# Nanobody designs against ATP synthase subunit F

The target was ATP synthase subunit F from Eubacteriales.

Target sequence: MKMHVISKSNDVLAGFRLAGVVGTNVRNEKQLEDCLELLLGDSDTGIILISQDVYEMGKDIIARRMRDRRLPLLVTIE

Starting nanobody, numbered sequentially along the chain: EVQLVESGGGVVQPGGSLRLSCVASRIIVIYNYMAWYRQTPGNQRDWLATISMLGSADYADSVKGRFTVSRDNAKNTVYLQMNSLRPEDTALYYCRDENFEYWGQGTLVTVSS

The two are predicted to dock like this:
């Protein structure tokens, strides 16, 4: 069971990388949607961490793609 | 620190082929848009190709049909297959992670008779 962090901030992602958490910088809604498509298709990912700036950018996409899912857990981070 | 290391450059005759490799560390290439660029002296870096997270590829008109971007997820590596090479393809070739905006150091391709 793995975690994956999504942020617009390389500094945030570098901090998580030091803690052993793999992450992706997304810059727009298309990149976010692609990233979610992959993570939702990966049974090893149990938790998706999303920074507030990404959440605000893509909340409609997130709501749509996470509908009817129990896993992975989606947790917003500051 | 994210690192991208290109290799596979060299000297080739016109009409020849080369395959460039870009090995990534501290990121996973499948979760990133990965791209190839090239640069000639005195010019800005020109975009050539991008492979998306879902595996779709997009190309600059100048190389469409001759160059192919691909990846090997098990090796965390992105490739640029270059066919039908021309003298104007001579350049320093760079791999770029478009999500993190990191560059490799480049690999030199020289197309010369």
């Amino acid at each position: 069971m793995k975690m994956h962090v999504i942020s617009k901030s390389n500094d945030v992602l570098a901090g998580f990388r030091l803690a052993g958490v793999v992450g992706t910088n997304v810059r727009n809604e298309k990149q976010l949607e692609d990233c979610l498509e992959l993570l939702l298709g990966d049974s090893d990912t149990g938790i998706i961490l999303i920074s507030q700036d990404v959440y605000e950018m893509g909340k409609d996409i997130i709501a749509r793609r996470m509908r009817d899912r129990r896993l992975p857990l989606l947790v917003t981070i500051e | 620190e994210v690192q991208l290391v290109e290799s596979g450059g060299g000297v080739v005759q016109p009409g020849g082929s080369l395959r460039l490799s870009c090995v990534a560390s501290r990121i996973i290439v499948i979760y990133n848009y990965m791209a190839w660029y090239r640069q000639t002296p005195g010019n800005q870096r020109d975009w050539l190709a991008t492979i998306s997270m879902l595996g779709s590829a997009d190309y600059a008109d100048s190389v469409k049909g001759r160059f192919t971007v691909s990846r090997d997820n098990a090796k965390n590596t992105v490739y640029l297959q270059m066919n039908s090479l021309r003298p104007e393809d001579t350049a320093l070739y760079y791999c770029r992670d478009e999500n993190f905006e990191y560059w490799g150091q480049g690999t030199l391709v020289t197309v010369s008779s």

Every structure and outcome described here came from a model's prediction, and none from an experiment.

Design 1. The mutation S56D, in CDR2, left computed binding about level with the starting nanobody, which remained the reference, the best design so far. Neither the binder's Ser56 nor the aspartate replacing it kept up any contact with the target, so the added negative charge apparently had nothing to act on.

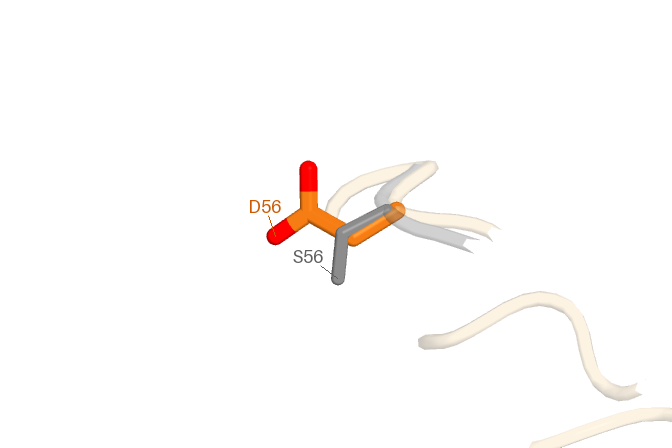
S56D, with no target residue near enough to draw; close-ups show the old side chain in gray, the new one in orange and any target residues in blue. Here and below, any dashes link polar atoms that lie close in one sampled model; a bond that most other predictions lack is treated as absent in the text.

Design 2. L54I, in CDR2, gave a large predicted loss and was dropped. The binder's Leu54 had rested against Asp34 and Glu37 on a target helix, whereas with isoleucine the model could not place the nanobody reliably. The two side chains are equal in size, but isoleucine branches closer to the backbone, which may have spoiled the fit or the shape of the loop.

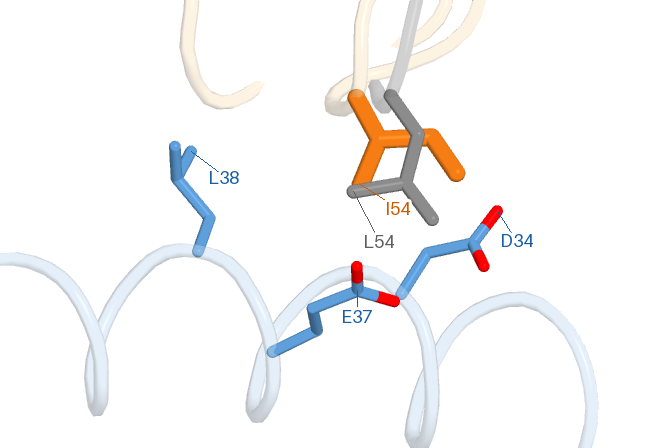
L54I beside the target's Asp34, Glu37 and Leu38.

Design 3. With N99S, in CDR3, the nanobody was far less likely to bind, by the model. Its Asn99 had lain against the target's Asn25 and hydrogen-bonded to that residue's backbone, while its own backbone bonded to the target's Arg27. The serine variant yielded no dependable complex. Serine can form hydrogen bonds too, but it may have been too short to reach the target strand. Asn99 stayed.

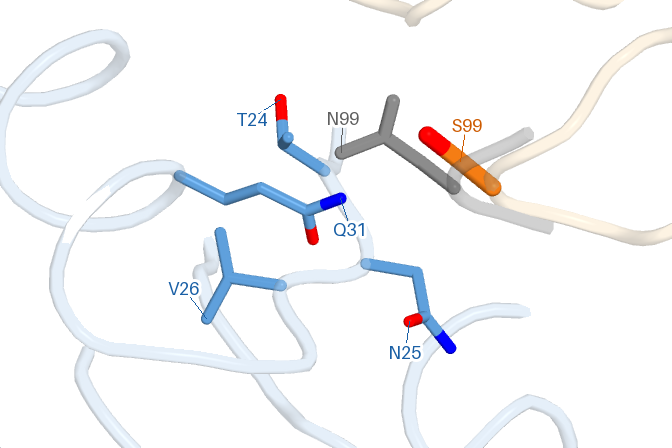
N99S with the target's Thr24, Asn25, Val26 and Gln31.

Design 4. Computed binding went down with F100W, in CDR3. The binder's Phe100 had touched the target's Asn10, Leu13, Thr24 and Asn25, and made a backbone hydrogen bond to Asn10. Tryptophan still met Asn10 and Leu13 but lost that bond and the contacts with the strand, suggesting that the larger ring displaced the loop. The binder's Tyr31 picked up a contact with the target's Val22, but the mutation was not kept.

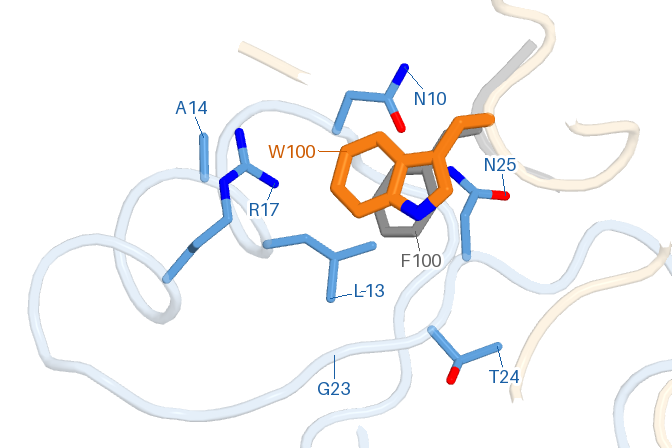
F100W among the target's Asn10, Leu13, Arg17, Thr24 and Asn25.

Design 5. I28L, in CDR1, brought a predicted gain and became the reference. Leucine sat against Val22 in a target loop, just as isoleucine had, and the binder's Ile30 lost its contact with the target's Leu38. These contacts did not explain the gain. Leu28 was carried forward.

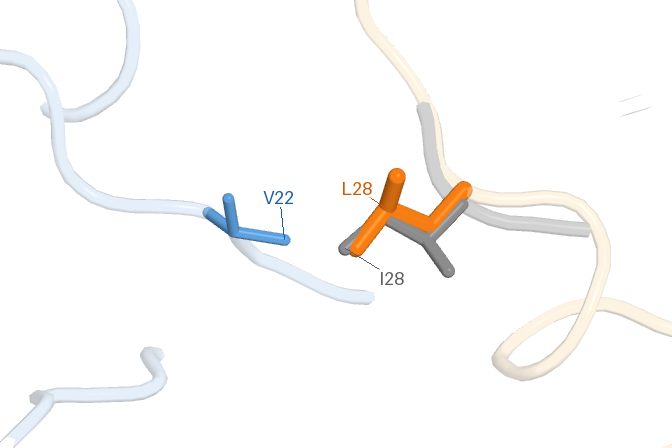
I28L next to the target's Val22.

Design 6. N99L, in CDR3, sent computed binding far below that of the new reference and was discarded. Leucine lay against the target's Asn25 and Gln31 and preserved the backbone bond to Arg27, but it had no polar group to replace asparagine's hydrogen bonds to the Asn25 backbone and, in this reference, to Gln31. The binder's Glu98 gained a backbone bond to the target's Arg27. Meanwhile its Tyr31 lost a backbone bond to the target's Thr24, and its Tyr33 and Phe100 no longer nestled against the target's Asp34 and Asn10, respectively. The asparagine amide probably helped to align the wider interface.

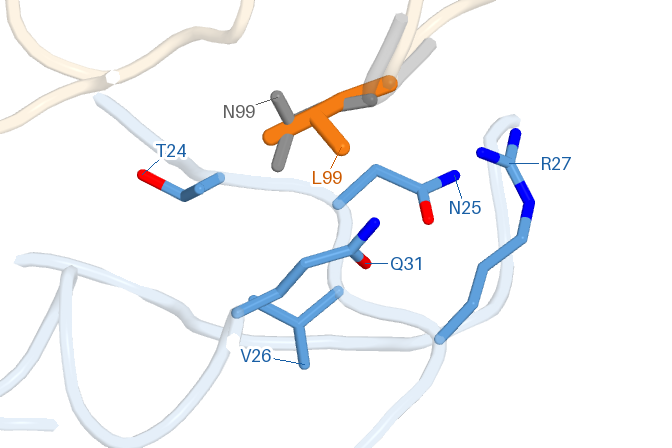
N99L with the target's Thr24, Asn25, Val26, Arg27 and Gln31.

Design 7. The CDR1 mutation R26M produced a large predicted loss. The binder's Arg26 had only grazed the target's Arg17, yet with methionine the model found no convincing way to dock the nanobody. So faint a contact did not account for the result, and a role in shaping the loop was only a possibility. Arg26 was retained.

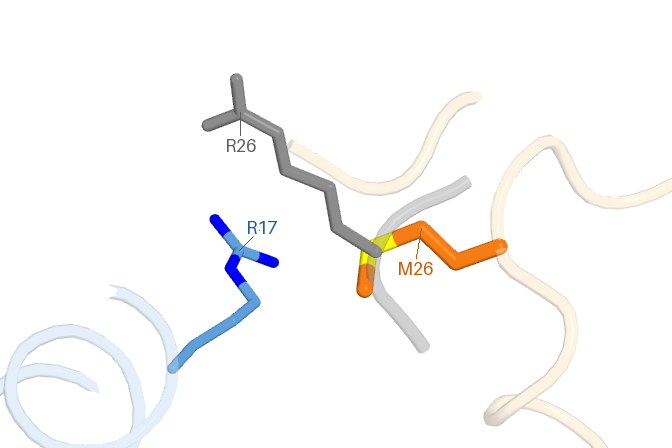
R26M near the target's Arg17.

Design 8. F100W, now made in the reference carrying Leu28, left the nanobody less likely to bind, by the model. As before, tryptophan stayed against the target's Asn10 and Leu13 while giving up Thr24, Asn25 and the backbone bond to Asn10. The binder's Leu28 also parted from the target's Val22, and its Tyr31 and Asn99 lost their hydrogen bonds to the target's Thr24 and Gln31, respectively. The extra bulk seemed to fit poorly in either background, and the reference stood.

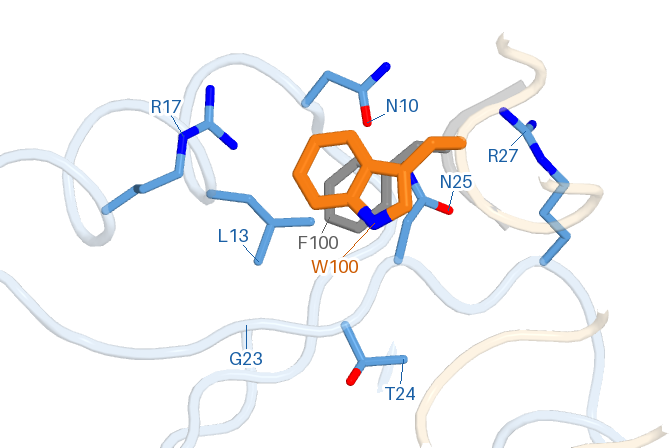
F100W with the target's Asn10, Leu13, Arg17, Thr24, Asn25 and Arg27.

Design 9. D58E, in CDR2, made no appreciable difference to computed binding and was not adopted. Glutamate carries the same charge as aspartate on a slightly longer side chain, and neither formed a lasting contact with the target. Like position 56, this binder position appeared to lie outside the interface.

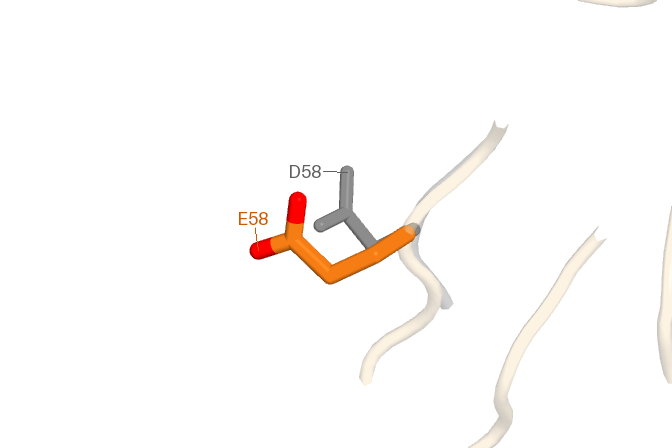
D58E, with no target residue close enough to be shown.

Design 10. A large predicted loss followed F100P, in CDR3. Proline touched the target's Asn10 and Asn25 but lost Leu13, Thr24 and the backbone bond to Asn10. The binder's Asn99 traded its backbone bond to the target's Arg27 for another hydrogen bond and close contact with that residue. Farther away, the binder's Ile30 replaced its Met53 against the target's Leu38, and its Tyr33 stopped leaning on the target's Asp34. Proline has no backbone NH and restricts backbone angles, and either feature could have broken the bond to Asn10. The mutation was set aside.

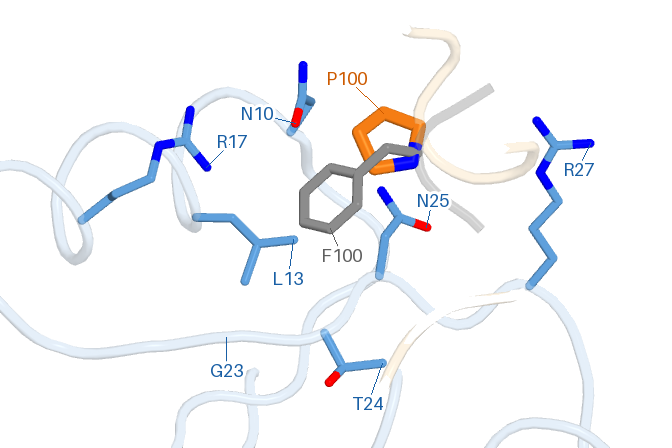
F100P among the target's Asn10, Leu13, Thr24, Asn25 and Arg27.

Design 11. With F100G, in CDR3, computed binding went up by a large margin. Glycine gave up all of phenylalanine's side-chain contacts, with the target's Asn10, Leu13, Thr24 and Asn25, but kept the backbone hydrogen bond to Asn10 that tryptophan and proline had both lost. The binder's Tyr102 also came to rest against that asparagine. The backbone therefore seemed to matter more here than the ring, and a small, flexible residue may have let the loop settle with less strain. This design, carrying I28L/F100G, became the reference.

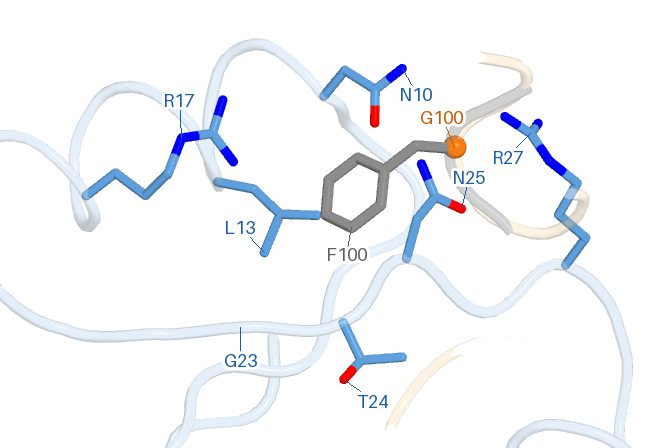
F100G among the target's Asn10, Leu13, Thr24, Asn25 and Arg27.

Design 12. After E101D, in CDR3, the nanobody was about as likely to bind as the reference, by the model. Its Glu101 had lain along the target's Arg27 and formed a salt bridge with it, whereas the shorter aspartate hardly reached the arginine. The salt bridge thus appeared to add little, although a nearby negative charge might still have been useful. Glu101 stayed in place.

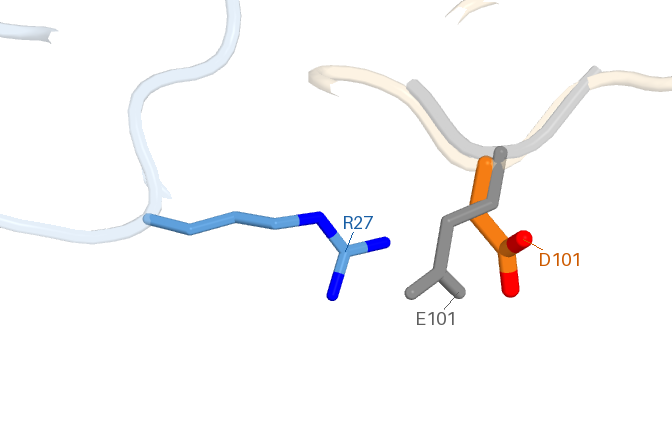
E101D beside the target's Arg27.

Design 13. Y31K, in CDR1, caused a large predicted loss and was rejected. The binder's Tyr31 had fitted against the target's His4, Leu38 and Leu39, with a backbone hydrogen bond to Thr24. No trustworthy arrangement of the complex emerged with lysine. A flexible, charged side chain was probably a poor substitute for a broad ring on this largely nonpolar patch.

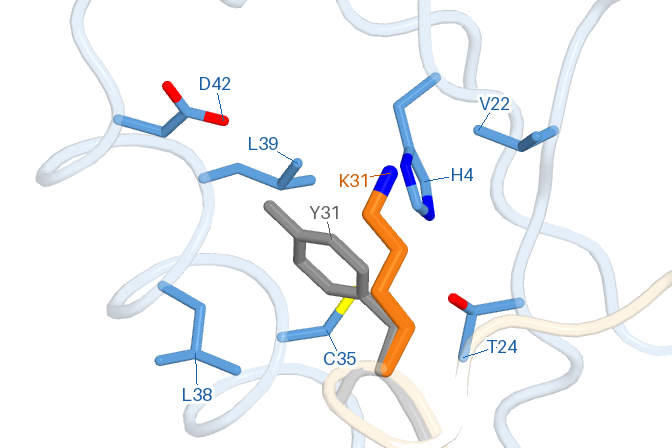
Y31K, laid onto the reference's pose, with the target's His4, Thr24, Leu38, Leu39 and Asp42.

Design 14. Computed binding went down sharply with L54Y, in CDR2. In this reference the binder's Leu54 touched the target's Asp34, Glu37 and Leu38. Tyrosine retained Asp34 and Leu38 but lost Glu37, and the binder's Tyr33 came away from the target's Gln31. Together with the isoleucine result, this suggested that the site suited leucine's particular shape, with neither earlier branching nor a bulky ring fitting well. Leu54 was kept.

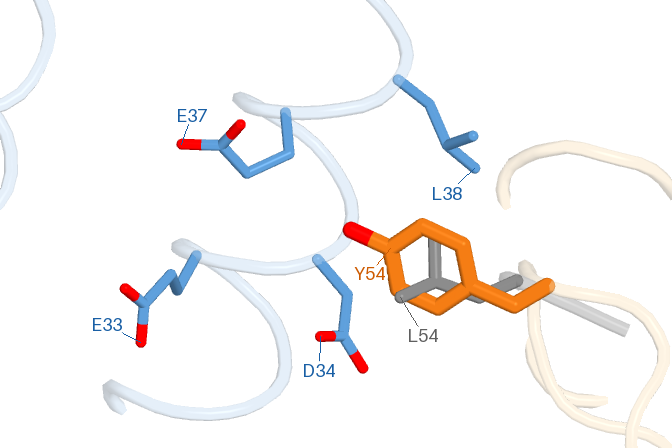
L54Y beside the target's Glu33, Asp34, Glu37 and Leu38.

Design 15. N99K, in CDR3, made the nanobody much less likely to bind, by the model, and the reference was unchanged. Asparagine had linked the loop to the target's Asn25 and Arg27, but the lysine variant could not be positioned with any certainty. Like serine and leucine, lysine lacks the side-chain amide that seemed to suit the Asn25 backbone. Its positive charge near the target's Arg27 may have been a further handicap.

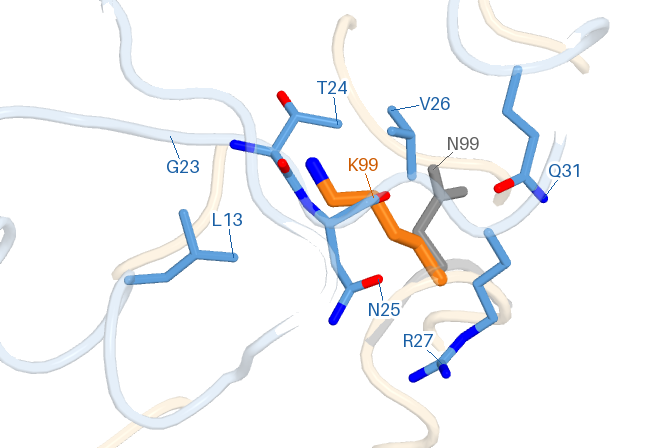
N99K, laid onto the reference's pose, with the target's Thr24, Asn25, Val26, Arg27 and Gln31.

Design 16. L28E, in CDR1, gave neither a predicted gain nor a loss of any note, so Leu28 remained. Glutamate touched the target's Val22 as leucine had, presumably through the nonpolar stem of its side chain, and the binder's Met53 added a contact with the target's Gln31. A fully hydrophobic residue did not seem necessary here. Unlike isoleucine, neither leucine nor glutamate branches next to the backbone, which might be why they fared alike.

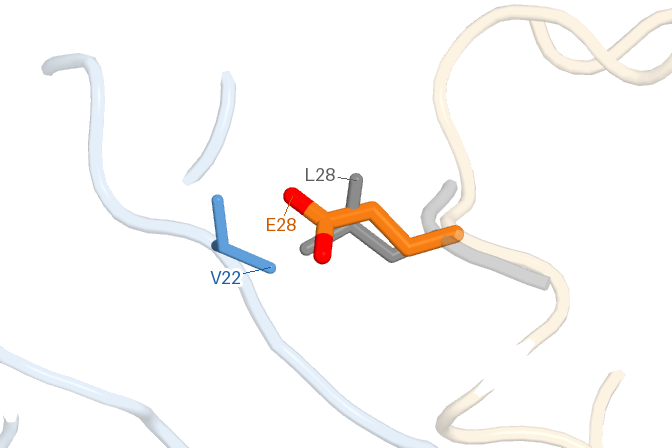
L28E next to the target's Val22.

Design 17. With Y31E, in CDR1, computed binding went down steeply, and the mutation was dropped. Where tyrosine had covered the target's His4, Leu38 and Leu39 and made a backbone bond to Thr24, glutamate left the model without a reliable binding mode. Since lysine had done the same, the likelier cause was losing the ring or burying a charge of either sign.

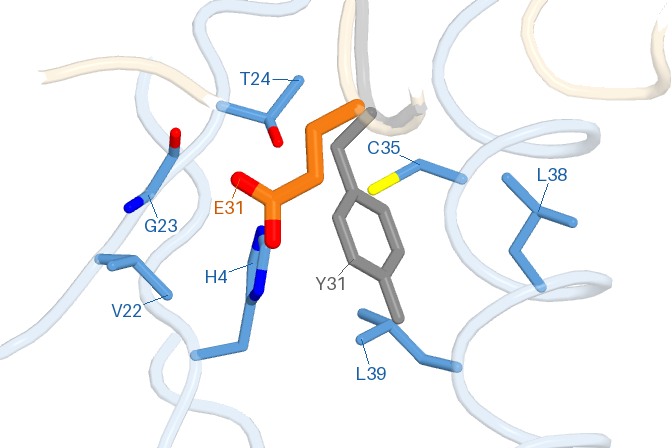
Y31E, laid onto the reference's pose, with the target's His4, Val22, Thr24, Leu38 and Leu39.

The best design overall was design 11, carrying I28L/F100G. It showed a large predicted gain over the starting nanobody, and its interface was modelled with confidence.

Final sequence: EVQLVESGGGVVQPGGSLRLSCVASRILVIYNYMAWYRQTPGNQRDWLATISMLGSADYADSVKGRFTVSRDNAKNTVYLQMNSLRPEDTALYYCRDENGEYWGQGTLVTVSS

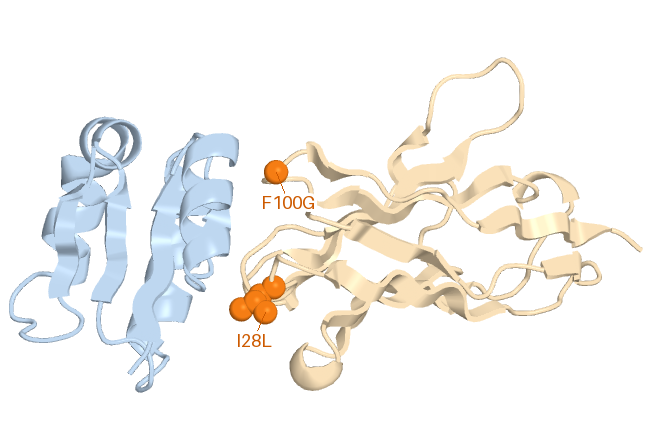
The whole final complex, with the target in pale blue, the binder in pale orange and the I28L/F100G changes as orange spheres.

The predictions favored a binder that engaged both the target helix running through Gln31 to Leu39 and the strand at Thr24 and Asn25. An aromatic Tyr31 in the binder spanned the two. The binder's Tyr33, Met53 and Leu54 lined the helix, with leucine preferred at 54; the nonpolar Met53 and Tyr33, which hydrogen-bonded to the target's Asp34, were never varied. In CDR3, the model favored asparagine at 99, bonded to the target's Asn25 backbone, and glycine at 100, keeping the backbone bond to the target's Asn10 with the binder's Tyr102 alongside. Leucine or glutamate served at binder position 28, against the target's Val22, and Arg26 was best kept, for reasons the contacts left unclear.

The binder changes to avoid, by these predictions, were a charge at 31, isoleucine or tyrosine at 54, loss of the amide at 99, tryptophan or proline at 100, and methionine at 26. The acidic substitutions tried at 56, 58 and 101 made little difference to computed binding.